Engineer: The target is a YhcH/YjgK/YiaL family protein from Bacteroidales: MIYDSINNIQTYKGLSEDIRIGLEFLCQLTPDTERGIYQLNPRVKAIVSEYETKPENENGYEAHRQNIDIQYLITGEERIACLPVEWLTETKPYSQEYDCALYSAVTIPNPSSLIPHPSYLTLLPGYFAILYPQDGHMPQLTLTTPTKVKKVVIKVALPEES

The starting design is a 92-residue minibinder: GEIIFRIRIPDDDDDDDPENDLILYFIAPSNTTVEEYAEYFQDLVDDGKKEGFSFPSIRKALIELYAQILAKAGNITDEELEEILKKALENR

This is the structural model for those sequences.
């Protein structure tokens, strides 16, 4: 996973053209950006939504298989809990329609083991995260107090496995 | 040089609340190909279905996208665009 300031997007110019397109789109966003789906090209889709953060995420962790996520806040604040998918247990099988599987870090009672400690990403205007298929993530978490956010999630299509 | 197409898929419920509508933007640089336009029509259908919109609402939005491309784009023929629309309407 990648977490960085939007001022440093040139650091990632060598990853892919579609990632570059997504990162450059972040620079065009303002608080007045309309909610909706922005199809930047056939492989890059930006989803602009609004919601209120919560102390917990009822779905647990999620991961995607057909897309890379670029996550960025236009307004507000949010925390994302991140763990490698290999440390998680699947709780809802992969859905092709939604490009999503759900996971939990605590699925079997284990009286002797510690719950894995996630890395927490702080999303604020000016900061983005790039999340790959191996990056299990639990988004929409309250950072300080439940807050209304305007968020973009950019889906960058991965090539199909042969 | 890019053209931006703003498309609304209307919610079918009887309230007049536009907050339930799906807003779609399609970004078309001057070098957008016929195949890429066809993919955008398919994206509209797929997003509309995924968000639970009815086919009559998706059909209205497809016709609107067709009309906007016809009026604004210079790099696709009317015949090519009509064929794209026909194929999209068949993919219910």
């Amino acid at each position: 996973m990648i977490y960085d300031s939007i001022n440093n997007i040139q650091t990632y110019k060598g990853l892919s053209e579609d990632i570059r397109i997504g990162l450059e789109f972040l620079c065009q966003l303002t608080p007045d950006t309309e909610r909706g789906i922005y199809q930047l090209n056939p492989r890059v889709k930006a989803i602009v939504s609004e919601y209120e953060t919560k102390p917990e995420n009822e779905n647990g962790y999620e991961a995607h298989r057909q897309n890379i996520d670029i996550q960025y806040l236009i307004t507000g604040e949010e925390r994302i809990a991140c763990l490698p998918v290999e440390w998680l247990t699947e709780t809802k099988p992969y859905s092709q329609e939604y490009d999503c599987a759900l996971y939990s870090a605590v699925t079997i009672p284990n009286p002797s083991s510690l719950i894995p400690h996630p890395s927490y990403l702080t999303l604020l205007p000016g900061y983005f995260a790039i999340l790959y298929p191996q990056d299990g993530h639990m988004p929409q978490l309250t950072l300080t107090t439940p807050t209304k956010v305007k968020k973009v999630v950019i889906k960058v299509a991965l090539p199909e496995e042969s | 040089g890019e053209i931006i197409f703003r498309i609304r898929i209307p919610d079918d419920d009887d309230d007049d609340d536009p907050e339930n509508d799906l807003i779609l933007y399609f970004i078309a640089p001057s070098n957008t190909t016929v195949e890429e336009y066809a993919e955008y029509f398919q994206d509209l259908v797929d997003d509309g279905k995924k968000e639970g919109f009815s086919f009559p609402s998706i059909r209205k939005a497809l016709i609107e996208l067709y009309a906007q491309i016809l009026a604004k784009a210079g790099n696709i023929t009317d015949e090519e665009l009509e064929e794209i629309l026909k194929k999209a309407l068949e993919n219910r």

Where do they meet?

Analyst: The binder's second strand pairs with the target strand running from G36 to N41. Its first helix lies against the target's I37, Q39, P42 and K45, and target loop residues E34, R35, E97 and Y98 border the site. All structures and outcomes here are computed, not measured. Each variant is compared with the baseline, the best design so far.

Engineer: Binder R6, on the first strand, forms a salt bridge with target E34, and F26, on the second, rests against target Q39. With R6E and F26H, would binding suffer?

Analyst: Yes, predicted binding suffers badly, and no reliable complex emerges. Glutamate may repel target E34, and histidine offers a smaller, more polar ring, but their effects can't be separated.

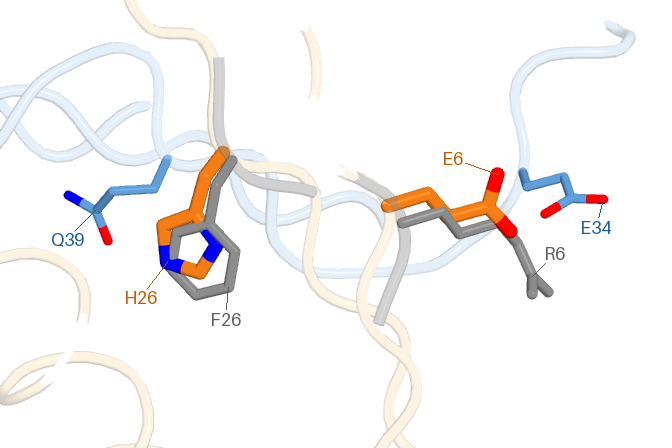
R6E and F26H by target E34 and Q39, with old side chains gray, new ones orange and target residues blue. Dashes in these pictures mark polar contacts in a single prediction; the text follows the consensus of the predictions, so the two can differ.

Engineer: Binder Y25 and I27 both make backbone bonds to the target strand. Y25 also hydrogen-bonds to target E34 and leans on Y38, while I27 touches target L40. Does Y25L with I27Q bind more tightly or more loosely?

Analyst: Far more loosely, by prediction, with no dependable placement. Losing the ring or putting a polar group beside target L40 could each undermine the pairing.

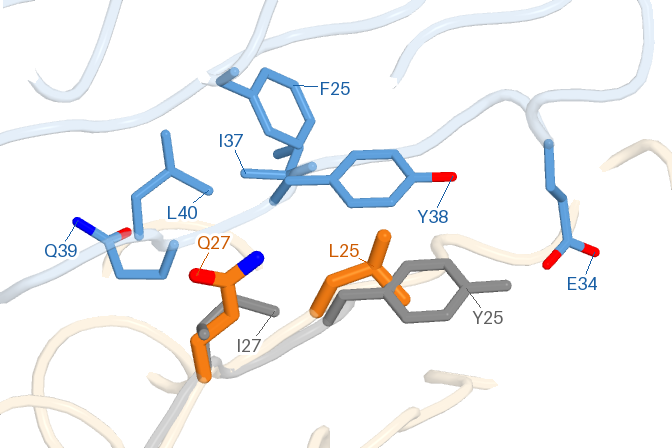
Y25L and I27Q laid onto the earlier pose, near the target's F25, E34 and I37 to L40.

Engineer: On the helix, binder Y40 lies against target Q39, N41 and P42 and hydrogen-bonds to the backbone of target L40 and N41. Would you expect Y40F, with R6A at the salt bridge, to help engagement?

Analyst: No, it should hinder it greatly. The binder finds no convincing position. Phenylalanine lacks the hydroxyl and alanine the charge, so two likely polar anchors go at once.

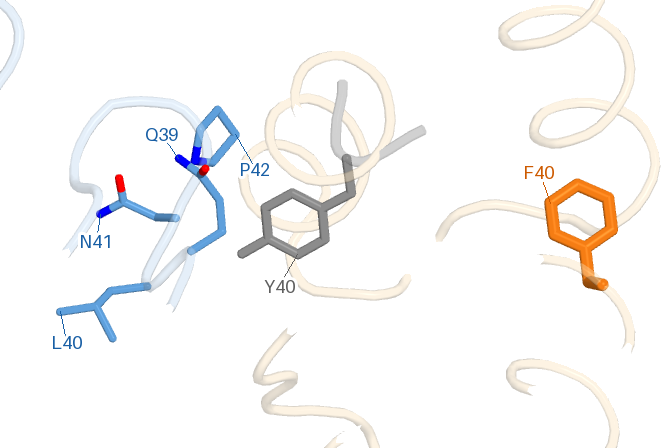
Y40F laid onto the earlier pose, beside target Q39, L40, N41 and P42.

Engineer: Binder E36 and E39, both helical, touch target P42. Would E36N with E39M hurt binding?

Analyst: Yes, severely, in the prediction. Both still reach target P42, and the binder gains contacts with target R35 and E97. However, binder Y40 loses its bond to target N41, and binder D43 leaves target Q39, suggesting a less well seated helix.

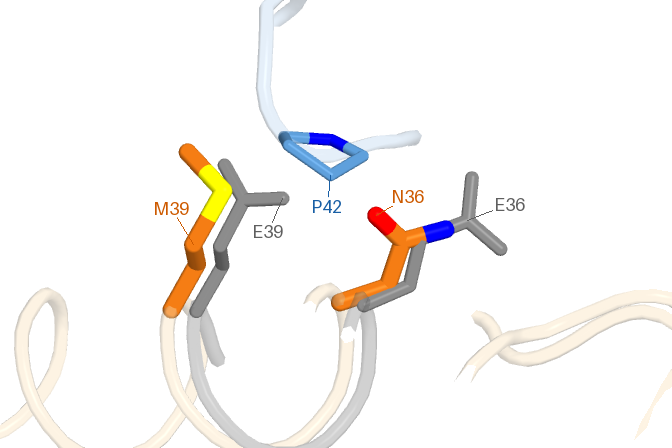
E36N and E39M beside target P42.

Engineer: Binder E19, in a loop, grazes target R35. Is binding tighter or looser with E19L plus R6Q, at the bridge to target E34?

Analyst: Much looser, as modelled, and the binder docks differently. Its Q6 only brushes target Y38, and L19 skims target R35 and G36. Both substitutions remove a charge complementary to the target loop, which may help set the orientation.

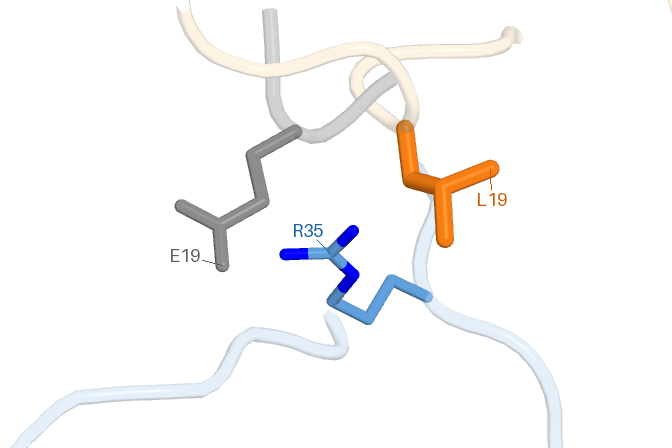
E19L near target R35, with the old binder laid onto the new pose.

Engineer: Binder Y25 meets target E34 and Y38, while R92, at the binder's tail, has no lasting contact. Should Y25F with R92Q help?

Analyst: Yes, it should help, and this becomes the baseline. Binder F25 gives up the hydrogen bond but lies against target E34 and Y38 and keeps its backbone bonds to I37 and Q39. Binder I23 loses side contact with target E34. The ring seems sufficient here, though the gain could also involve R92Q.

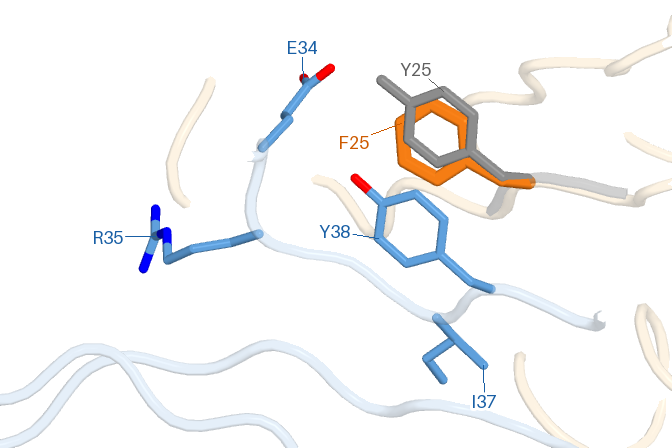
Y25F among target E34, R35, I37 and Y38.

Engineer: Binder F25 now covers target E34 and Y38. Binder K50, on the helix, touches target E97 and Y98, bonds to E97's backbone and sits near the like-charged K45. Would F25T with K50R cost binding?

Analyst: Yes, predicted binding falls. Binder T25 keeps the strand pairing and target Y38 but loses E34. R50 loses target E97 while staying by Y98 and K45. Either loss could explain the decline.

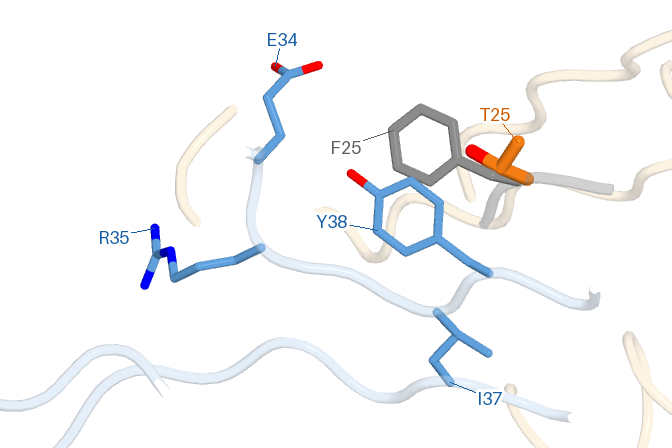
F25T among target E34, R35, I37 and Y38.

Engineer: Take F25M, replacing the ring against target Y38, with E36R, beside target P42. Tighter or looser?

Analyst: The prediction is far looser, without a trustworthy arrangement. Flexible methionine may be a poor stand-in for a flat ring, and the charge reversal may unsettle the helix.

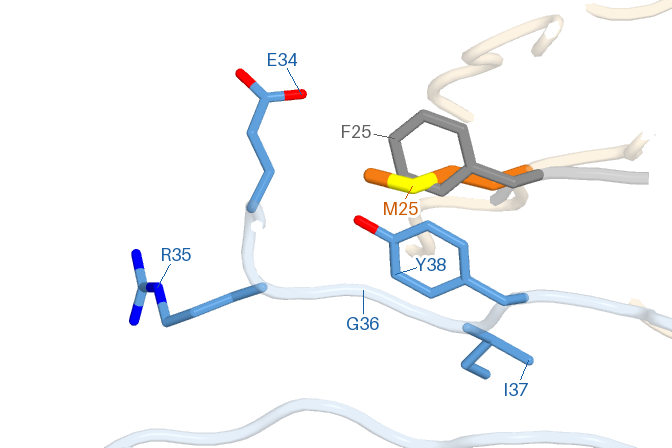
F25M among target E34, R35, G36, I37 and Y38.

Engineer: Binder L24 rests on target I37, and its strand neighbour F25 on target E34 and Y38. Would you expect L24I with F25D to help?

Analyst: No, it should hinder engagement sharply, and the docking becomes uncertain. Aspartate favors strands poorly and would put a negative charge near target E34, though L24I may contribute too.

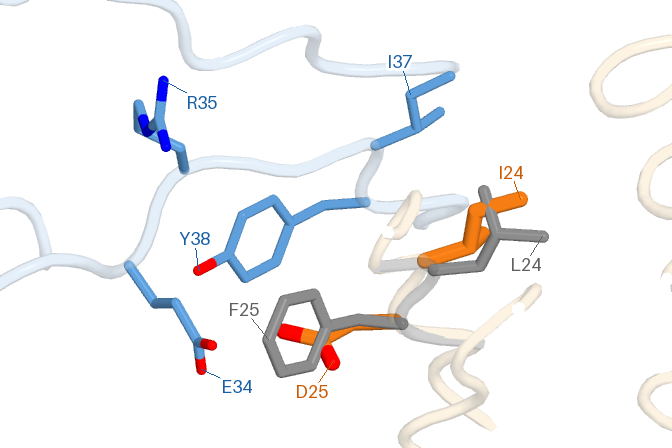
L24I and F25D laid onto the earlier pose, near target E34, R35, I37 and Y38.

Engineer: Would binding suffer with F25V, at that same ring, and E39F, where the helix touches target P42?

Analyst: Yes, a large loss is predicted. Binder V25 keeps the pairing and target Y38 but misses E34, and F39 still touches target P42. Binder D43 trades target Q39 for a salt bridge with K45, and binder Y40 loses its bond to target N41. Both the smaller strand residue and a disturbed helix may matter.

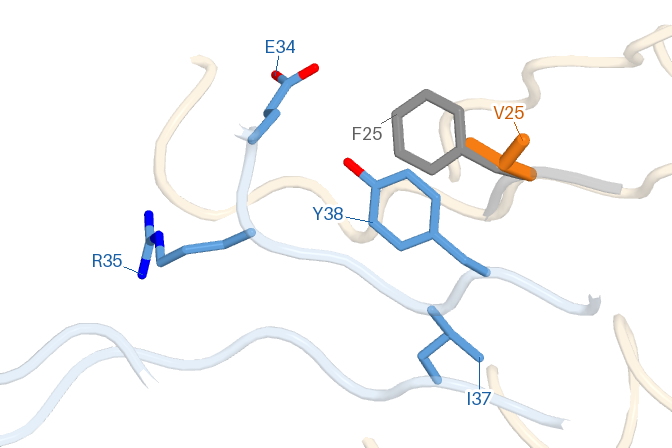
F25V among target E34, R35, I37 and Y38.

Engineer: Binder I27 pairs with target Q39 and touches it and L40, while binder Y40 spans target Q39 to P42. Do I27L and Y40L tighten or loosen binding?

Analyst: They loosen it greatly, in the model. Binder L27 still touches target L40 but loses the backbone pairing, and the new leucine at 40 holds no stable contact. The helix also loses target P42 and its bond to E97. Plausibly the tyrosine anchors the helix and the beta-branched isoleucine steadies the strand.

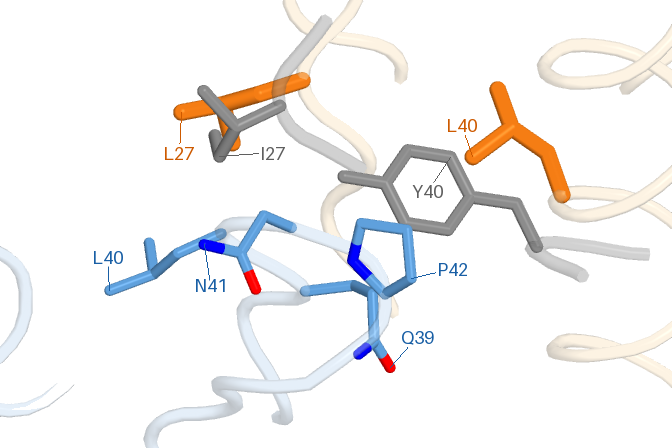
I27L and Y40L by target Q39, L40, N41 and P42.

Engineer: On the helix, binder D43 touches target Q39, and D47 touches target I37 and forms a salt bridge with K45. Should D43N with D47N help?

Analyst: Yes, it should help, and the pair joins the baseline. Both keep their packing. Binder N43 adds a hydrogen bond to target P42's backbone, and N47 replaces the salt bridge with hydrogen bonds to target Q39 and K45. Binder K50 loses its bond to target E97. Amides can donate as well as accept hydrogen bonds, which probably suits this patch, but neither substitution can be credited alone.

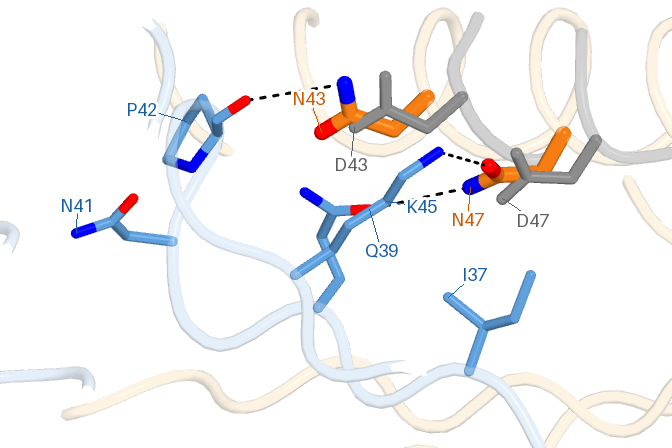
D43N and D47N among target I37, Q39, N41, P42 and K45.

Engineer: With binder L24 on target I37 and F25 on target E34 and Y38, would L24V and F25Y weaken binding?

Analyst: No, it is predicted to hold about steady, so the baseline stays. Binder V24 still touches target I37, Y25 regains the hydrogen bond to target E34, and binder I23 touches that glutamate again. Either ring appears acceptable, which cautions against attributing the earlier gain to hydroxyl removal.

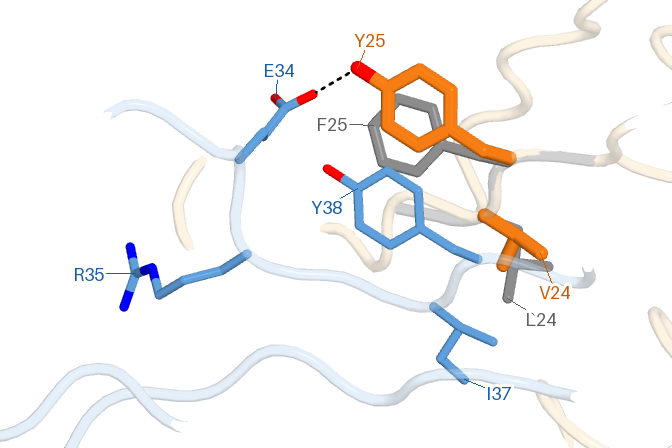
L24V and F25Y near target E34, R35, I37 and Y38.

Engineer: Binder E19 sits at the edge of target R35, and F26 against target Q39. Does E19K with F26Y bind more tightly or more loosely?

Analyst: Far more loosely, by prediction. Binder K19 gains a backbone hydrogen bond with target R35, Y26 stays on target Q39, and the helix adds bonds to target Q39 and E97. But binder Y40 loses target Q39 and its bond to L40, and binder E36 leaves target P42. The added hydroxyl may crowd the helix, or the lysine may be unfavorable beside target R35.

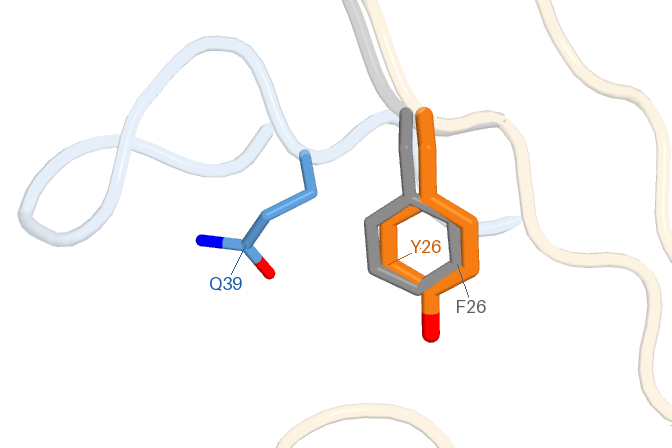
F26Y beside target Q39.

Engineer: Binder E39 touches target P42, and K50 lies on target Y98 near K45. Would you expect E39Y with K50I to help?

Analyst: No, it should hinder engagement badly, leaving no credible binding mode. Both put more hydrophobic groups at charged helix positions, but there are no reliable contacts to show which matters.

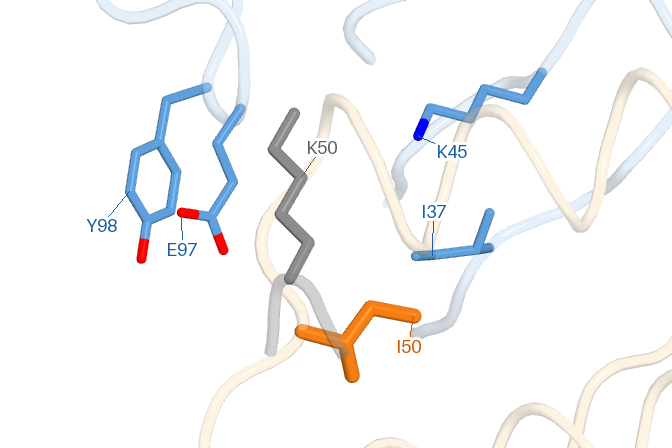
K50I laid onto the earlier pose, near target I37, K45, E97 and Y98.

Engineer: Binder L22, on the second strand, touches target I37. Would L22M hurt binding together with K50Y, next to target Y98?

Analyst: Yes, predicted binding drops steeply, and the complex is poorly defined. Lysine's slender, charged side chain may suit the target's E97 and Y98 loop better than a ring, though L22M could be responsible.

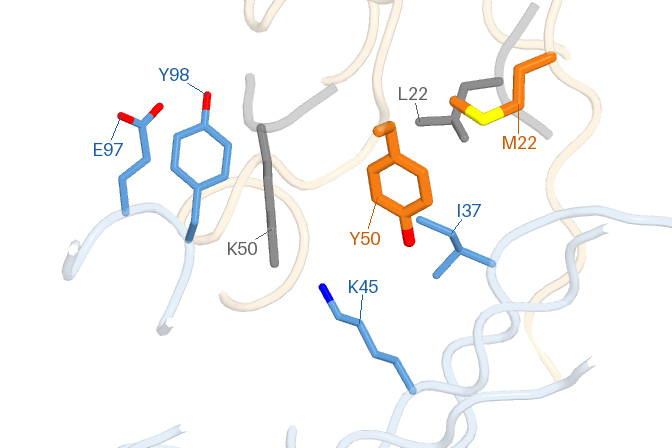
L22M and K50Y laid onto the earlier pose, near target I37, K45, E97 and Y98.

Engineer: Which design comes out best overall?

Analyst: The one carrying Y25F, D43N, D47N and R92Q, which has a confidently modelled interface and better predicted binding than the start: GEIIFRIRIPDDDDDDDPENDLILFFIAPSNTTVEEYAEYFQNLVDNGKKEGFSFPSIRKALIELYAQILAKAGNITDEELEEILKKALENQ

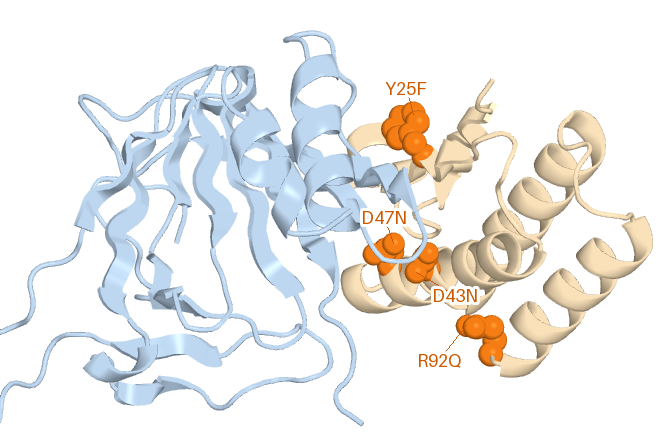
The final complex, with the target pale blue, the binder pale orange and side chains changed from the start as orange spheres.

Engineer: What does this target want from a binder?

Analyst: The predictions favor a strand whose positions 23, 25 and 27 pair with target I37 and Q39. They favor phenylalanine or tyrosine at binder 25, against target E34 and Y38, and retain nonpolar L22, leucine or valine at 24, F26 and I27 along that strand. On the helix, they favor Y40 bonded to the target backbone, and asparagines at 43 and 47 facing target Q39, P42 and K45.

They also favor keeping binder R6 opposite target E34, along with binder E19, E36, E39 and K50. Replacing these, removing the ring at 25 or altering Y40 always accompanies a predicted loss, so those are the changes to avoid. Because the substitutions come in pairs, each single-position preference remains an inference.